# Tuning a minibinder against a DUF2507 protein

The target is a DUF2507 domain-containing protein from Bacilli: MDKHIIDSPTRLGYEIIRDHVLPNILGKHEDDILYWAGKEVARKFPIFSIDELPAFFAEAGWGLLTSGKISKDEAIFLLHVEDRTLIENRSYQLEAGFIAEQFQKLNGYLTECYGEKVLKENQIRFQVKWDLKTTI

The starting design is a 91-residue minibinder: GGGSDDEEAALESNQSLAAIQAALLLVKADGDYDENSPDARRVLEFIKKVAPSLSPENKEQAMSLARELEGESNPNTAKVFKKALKIVEDA

This is the structural model for those sequences.
């Protein structure tokens, strides 16, 4: 009998932890803590190229991530959240921290990521910026 | 005191404790070795902002964790925890 019979988490199970357990524990501090936690997740689950981000997001159940504009010191990503009335209430700083840390590791510059909720489009717009004058 | 005001204060203190403990543990896991790094500075500023909302009991728990992590860390990271300990103590 194989002990690795593992049920995938249900969507409800993920939502319970992400939208109810964590916010109840952290309160108004959720954004800050999730941002730093996202950076730690990136260290535990490193990618080796930025073009791997959409596949990781899909595998993690974080949603459909597409690339937008990319420049010398900035990148835009759009996260599509298909059927969630919770976009307004869920913090996406976990994903923002994850993206920031992956960029910083891969390009070597001090990097931050800001997630803006675009409620009319059911999207989160991630703006990734790195400082070309500050190496890590 | 009475009623819902006491419950709100206790909830805020518990949430603040959880956030400070999470921040400390994330510094430990992050491997941030320099107290002057941008992330270390932001964490210390966060703790300074949040610590005043701790009850006396929760303040002791936050200090205990900071002291434990200081003792478990390399010298550079230990400095971050030593600063965090003093911030909570002074709050």
């Amino acid at each position: 009998m194989d002990k690795h019979i593992i049920d995938s988490p249900t969507r409800l199970g993920y939502e319970i932890i992400r939208d109810h357990v964590l916010p109840n524990i952290l309160g108004k501090h959720e954004d800050d803590i999730l941002y730093w936690a996202g950076k730690e997740v990136a260290r535990k689950f490193p990618i080796f190229s930025i073009d791997e981000l959409p596949a990781f997001f899909a595998e993690a159940g974080w949603g459909l991530l597409t690339s937008g504009k990319i420049s010398k010191d900035e990148a835009i990503f759009l996260l599509h959240v298909e059927d969630r009335t919770l976009i307004e209430n869920r913090s996406y700083q976990l994903e923002a921290g994850f993206i920031a840390e992956q960029f910083q590791k891969l390009n070597g510059y001090l990097t931050e990521c800001y997630g803006e909720k675009v409620l009319k489009e059911n999207q989160i717009r991630f703006q990734v910026k790195w400082d070309l004058k500050t190496t890590i | 005191g009475g009623g819902s005001d006491d419950e709100e204060a206790a909830l805020e203190s518990n949430q603040s404790l959880a956030a400070i403990q999470a921040a400390l543990l994330l510094v430990k896991a992050d491997g941030d070795y320099d107290e002057n790094s941008p992330d270390a500075r932001r964490v210390l500023e966060f703790i300074k902002k949040v610590a005043p909302s701790l009850s006396p009991e929760n303040k002791e728990q936050a200090m205990s964790l900071a002291r434990e992590l200081e003792g478990e860390s390399n010298p550079n990271t230990a400095k971050v925890f030593k600063k965090a300990l003093k911030i909570v103590e002074d709050a």

The site is mostly helical. Target H29, I33, W36 and A37 form its center, with K28 on one side and the charged K39, E40, R43 and E112 on the other. The binder covers it with helices 1 and 2.

Every structure and outcome here is computed, and none is a laboratory measurement. Each variant is built from, and compared with, the best design so far, called the reference.

## 1. D30->E + F46->H

This variant is predicted to fall far short of the starting design. Binder D30, on helix 1, forms a salt bridge with target R43, while F46, on helix 2, lies against target H29, D32, I33 and W36. Histidine may be too polar for that patch, but the variant has no reliable placement, and either substitution could be responsible.

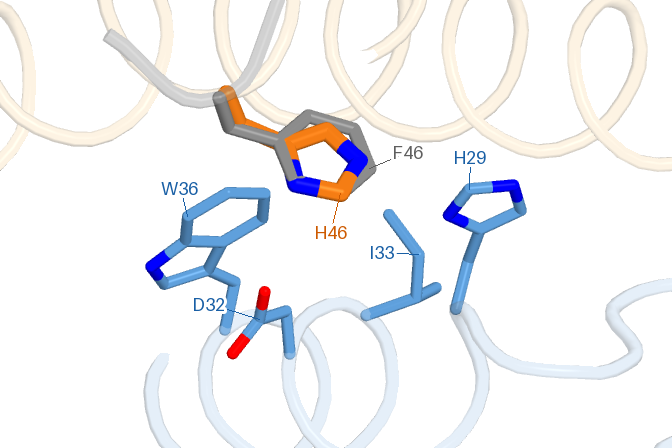
F46->H beside target H29, D32, I33 and W36, with the old side chain gray, the new one orange and the target's residues blue. Here and below, any dashes link polar atoms that lie close in one sampled model; only those that persist from model to model count as bonds in the text.

## 2. A19->K + D39->E

Predicted affinity drops sharply. Binder A19 sits against target H29 and I33, and binder D39 pairs with target K39. Glutamate keeps that negative charge, whereas lysine brings length and charge to a snug spot. Lysine is the likelier problem, though no trustworthy complex emerges to confirm it.

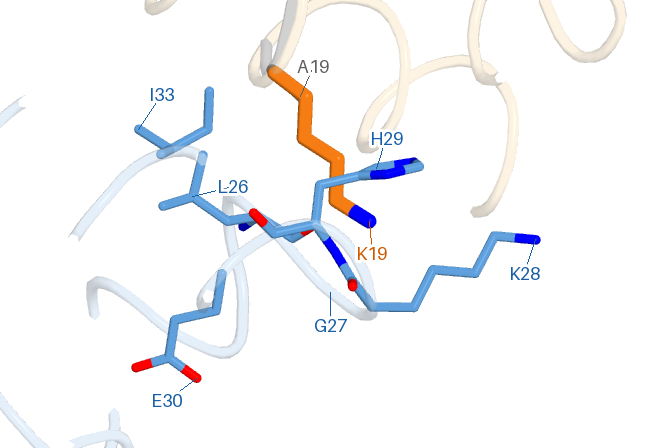
A19->K, overlaid on the reference pose, near target L26, H29 and I33.

## 3. Q15->Y + L26->A + F46->D

With these substitutions, the binder is expected to hold the target far less firmly. Binder Q15 hydrogen-bonds to the backbone of target N24, and binder L26 rests on target W36, A37 and E40. Shrinking the leucine and putting a charge in place of F46 probably strips away central hydrophobic packing, but the new contacts cannot be determined.

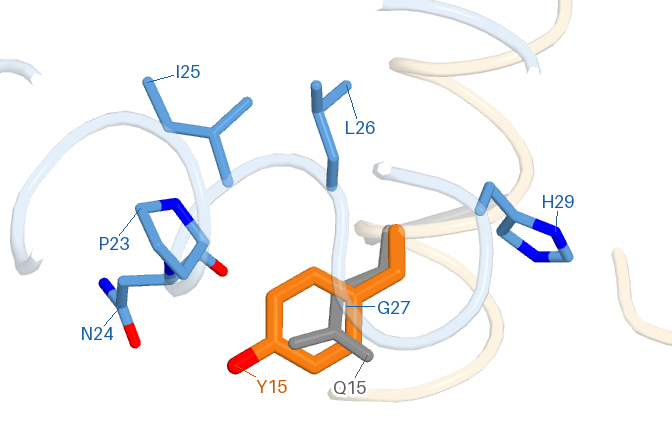
Q15->Y, overlaid on the reference pose, near target N24, L26 and G27.

## 4. S53->E

This variant is predicted to outperform the reference. Binder S53, on helix 2, has no lasting contact with the target. The longer, negative glutamate forms a salt bridge with target K28 and a hydrogen bond with target H29, which plausibly explains the gain. E53 is carried forward.

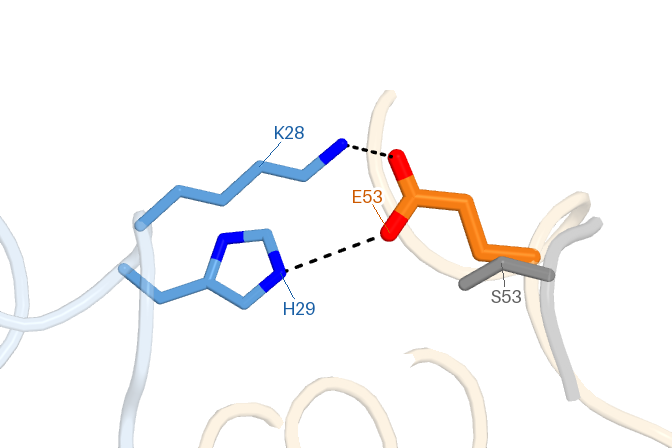
S53->E beside target K28 and H29.

## 5. D30->N + R42->Q

Predicted affinity improves. Binder N30 still touches target R43 but gives up the salt bridge. On helix 2, R42 pairs with target E112 while sitting near the positive target K39; neutral Q42 instead hydrogen-bonds to target W36 and E112. Relief of that repulsion may help, although neither substitution is tested alone. Both join the reference.

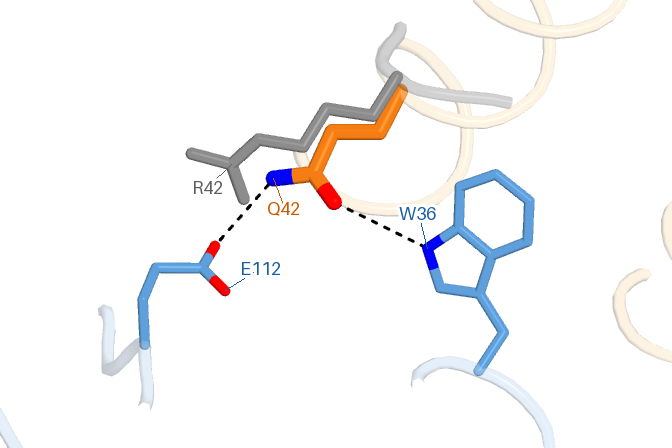
R42->Q beside target W36 and E112.

## 6. A29->E

With A29->E, the modelled hold on the target is much weaker. Binder A29, on helix 1, only grazes target E40. Glutamate reaches target K44 for a salt bridge but brings its charge close to E40. Elsewhere, binder Y33 and D39 gain polar contacts with target R43, and D39 stops packing against target K39. These mixed changes do not clearly explain so large a loss.

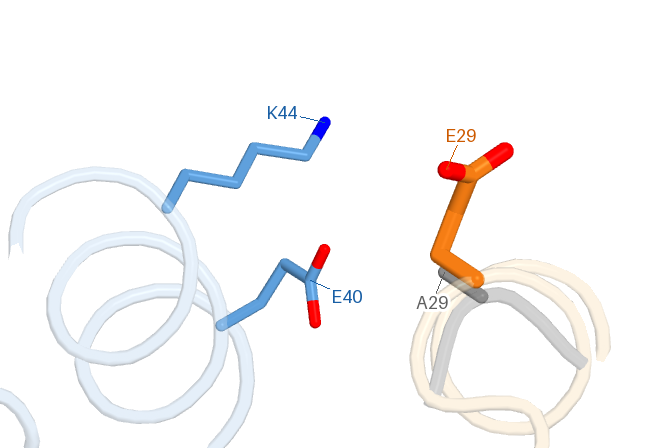
A29->E beside target E40 and K44.

## 7. Q15->M + E53->D

The prediction puts this variant far behind the reference. Methionine cannot reproduce the hydrogen bond from binder Q15 to the target N24 backbone, and aspartate may be too short to reach target K28 as E53 does. Both explanations are tentative, since the binder's position is unresolved.

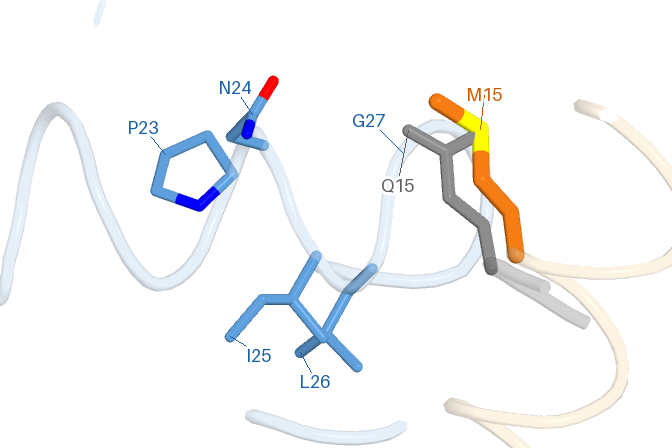
Q15->M beside target P23 through G27.

## 8. L26->F + D39->A + F46->L

Computed affinity worsens greatly. Binder L26 and F46 both lean on target W36, and exchanging their side chains keeps them hydrophobic while changing their shapes. Alanine also removes the charge that pairs with target K39. Shape or charge could matter, and there is no dependable arrangement to inspect.

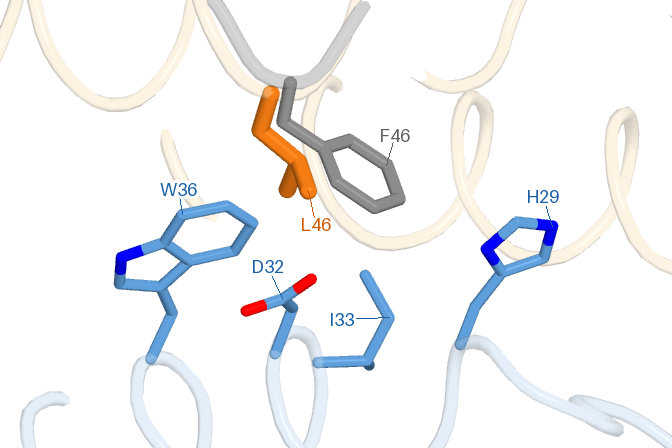
F46->L, overlaid on the reference pose, near target H29, D32, I33 and W36.

## 9. P38->L + Q42->R + E53->H

With this set, the binder's predicted grip is far looser. Binder P38, on helix 2, touches target L110 and I136, while leucine keeps only L110. Binder R42 trades glutamine's hydrogen bonds for a salt bridge to target E112, and H53 merely brushes target K28, losing that salt bridge. Undoing parts of the earlier gains may account for the decline.

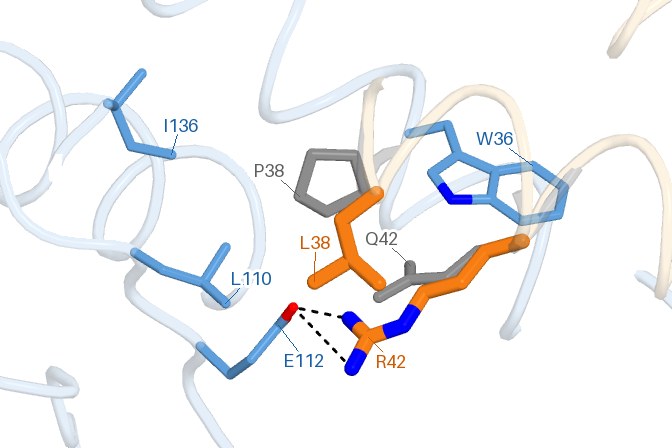
Q42->R and P38->L with target W36, L110, E112 and I136.

## 10. S16->A + A29->E + V43->I

This variant is predicted to beat the reference. On helix 1, A16 gives up serine's hydrogen bond to target H29. Binder E29 again pairs with target K44 and now also packs against target E40, despite their like charges. On helix 2, the larger I43 keeps valine's contact with target W36, while binder A23 loses its own.

Since A29->E alone fares much worse, its effect seems to depend on the accompanying substitutions, or they outweigh its cost. All three are carried forward.

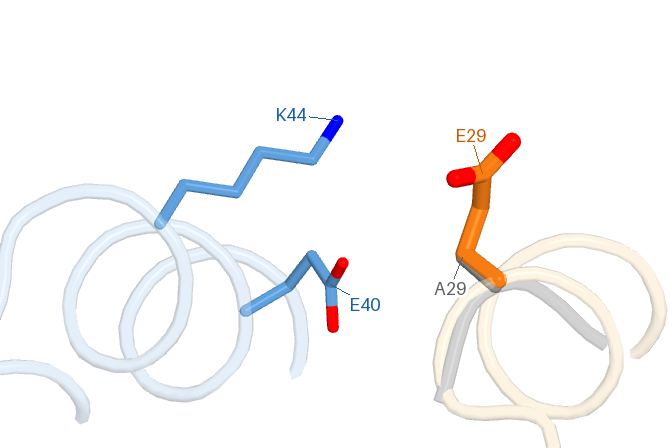
A29->E with target E40 and K44.

## 11. A16->L

Predicted affinity falls steeply. Leucine presses against target H29, which alanine scarcely reaches, and binder Q42 regains a hydrogen bond to target W36. However, binder F46 loses target I33, V50 loses target H29, and E53 loses its salt bridge to target K28. The added bulk seems to push helix 2 away from its partners.

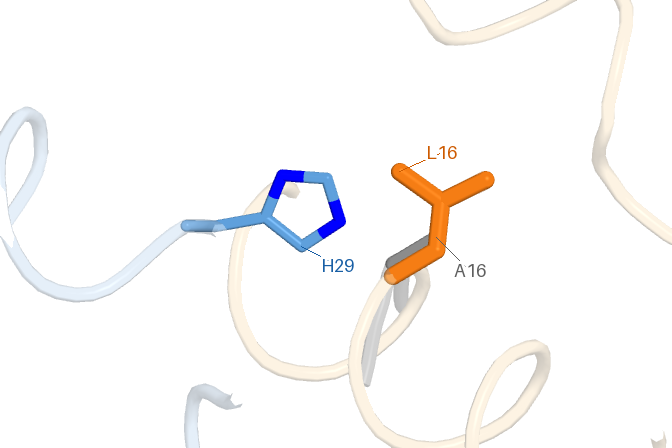
A16->L beside target H29.

## 12. E12->Q + Q42->V + V50->G

With these changes, the binder is expected to hold on much more weakly. They remove the charge that binder E12 offers target K28, the amide that Q42 offers target E112, and the V50 side chain that meets target H29. Glycine may also destabilize helix 2. No convincing binding mode remains, and the effects cannot be separated.

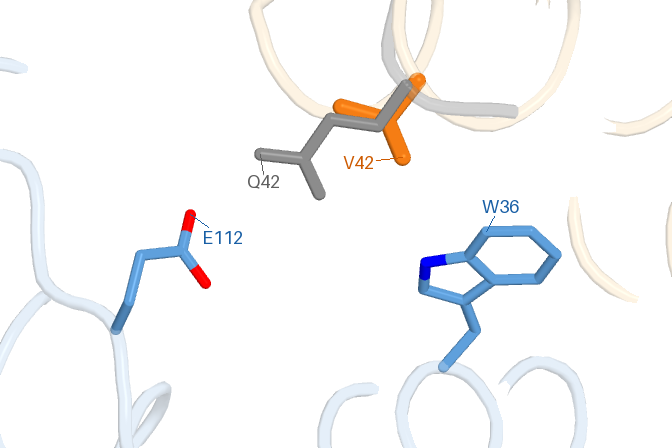
Q42->V beside target W36 and E112.

## 13. A19->I

This variant is predicted to underperform the reference by a wide margin. Binder A19 fits against target H29 and I33, and isoleucine alone is enough to leave the binder without a clear placement. Together with the earlier lysine variant, this suggests there is little room here, even for a hydrophobic side chain.

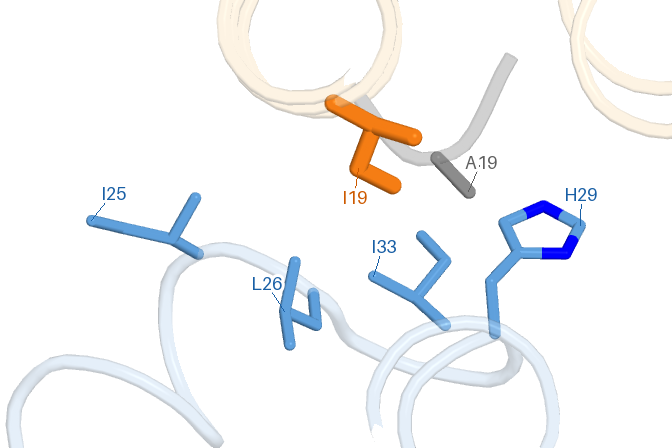
A19->I among target I25, L26, H29 and I33.

## 14. A23->T + N30->Y

Modelled affinity is far lower. On helix 1, A23 lightly touches target I33, and N30 skims target E40 and R43. Both replacements are larger, and threonine suits a helix less well than alanine. Light contact may not mean spare room, though the complex is too uncertain to show a clash.

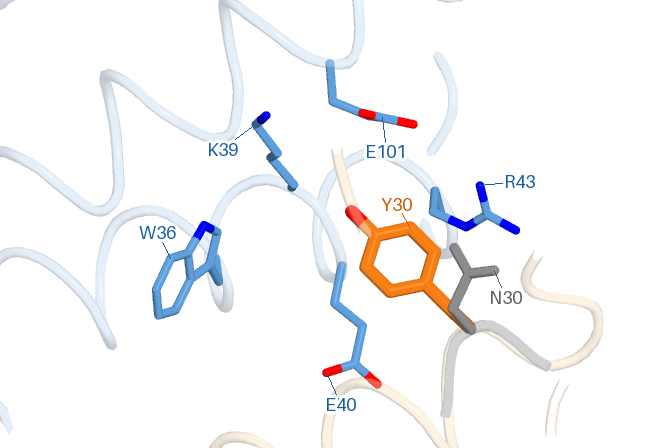
N30->Y near target W36, K39, E40, R43 and E101.

## 15. Q15->Y + E53->Q

With this pair, the predicted hold is much less firm. Binder Y15 keeps glutamine's contacts with target L26 and G27 and adds I25, but loses the hydrogen bond to the target N24 backbone. Binder Q53 loses glutamate's bonds to target K28 and H29. New contacts from binder A18 to target I25 and binder D39 to target R43 apparently cannot compensate.

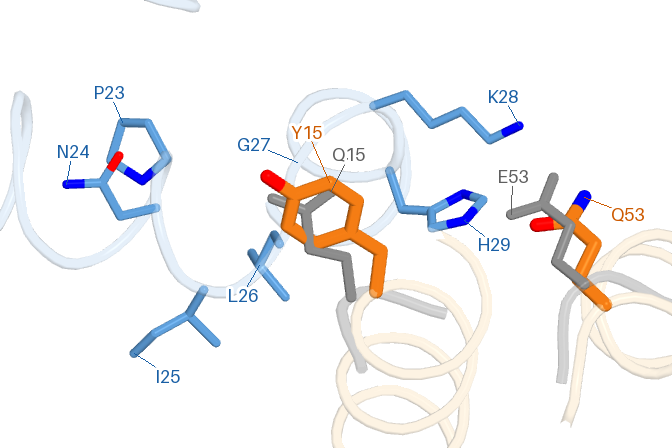
Q15->Y and E53->Q along target P23 through H29.

## 16. Q42->M + I43->V + F46->Y

This variant is predicted to trail far behind the reference. Methionine removes the group that hydrogen-bonds to target E112, valine trims the side chain facing target W36, and tyrosine adds a hydroxyl at the closely packed center. Valine is tolerated in earlier references, so the others are likelier causes, but no reliable structure settles the matter.

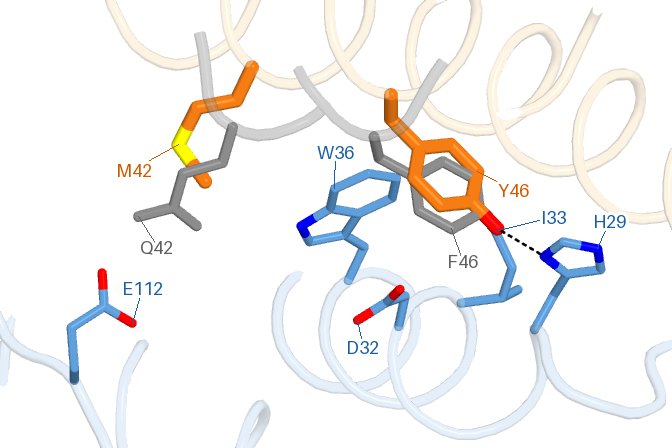
F46->Y and Q42->M with target H29, D32, I33, W36 and E112.

## The best design and what the target wants

Variant 10 is the best overall and is predicted to bind far better than the start, with a confidently modelled interface. It carries S16->A + A29->E + D30->N + R42->Q + V43->I + S53->E.

Its sequence is: GGGSDDEEAALESNQALAAIQAALLLVKENGDYDENSPDARQILEFIKKVAPELSPENKEQAMSLARELEGESNPNTAKVFKKALKIVEDA

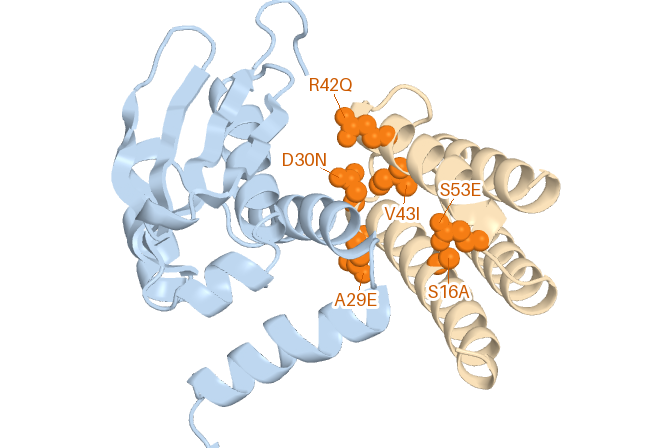
The final complex, with the target pale blue, the binder pale orange and the side chains that differ from the start as orange spheres.

The predictions favor a closely fitted hydrophobic center, with binder L26, I43 and F46 on target W36, binder A19 and A22 on target I33, and binder V50 on target H29. Every variant replacing F46 fares much worse, though always alongside other substitutions.

Around that center, they favor polar groups with enough reach. The clearest case is binder E53, which engages target K28 and H29. The best design also has binder E12 paired with target K28, Q15 with the target N24 backbone, D39 with target K39, and a neutral Q42 with target E112.

The predictions argue against bulk at binder positions 16 and 19, and against trading polar anchors for extra packing. Glutamate at binder position 29, between target E40 and K44, is best avoided as a lone substitution: it is favored only in the company of binder A16 and I43.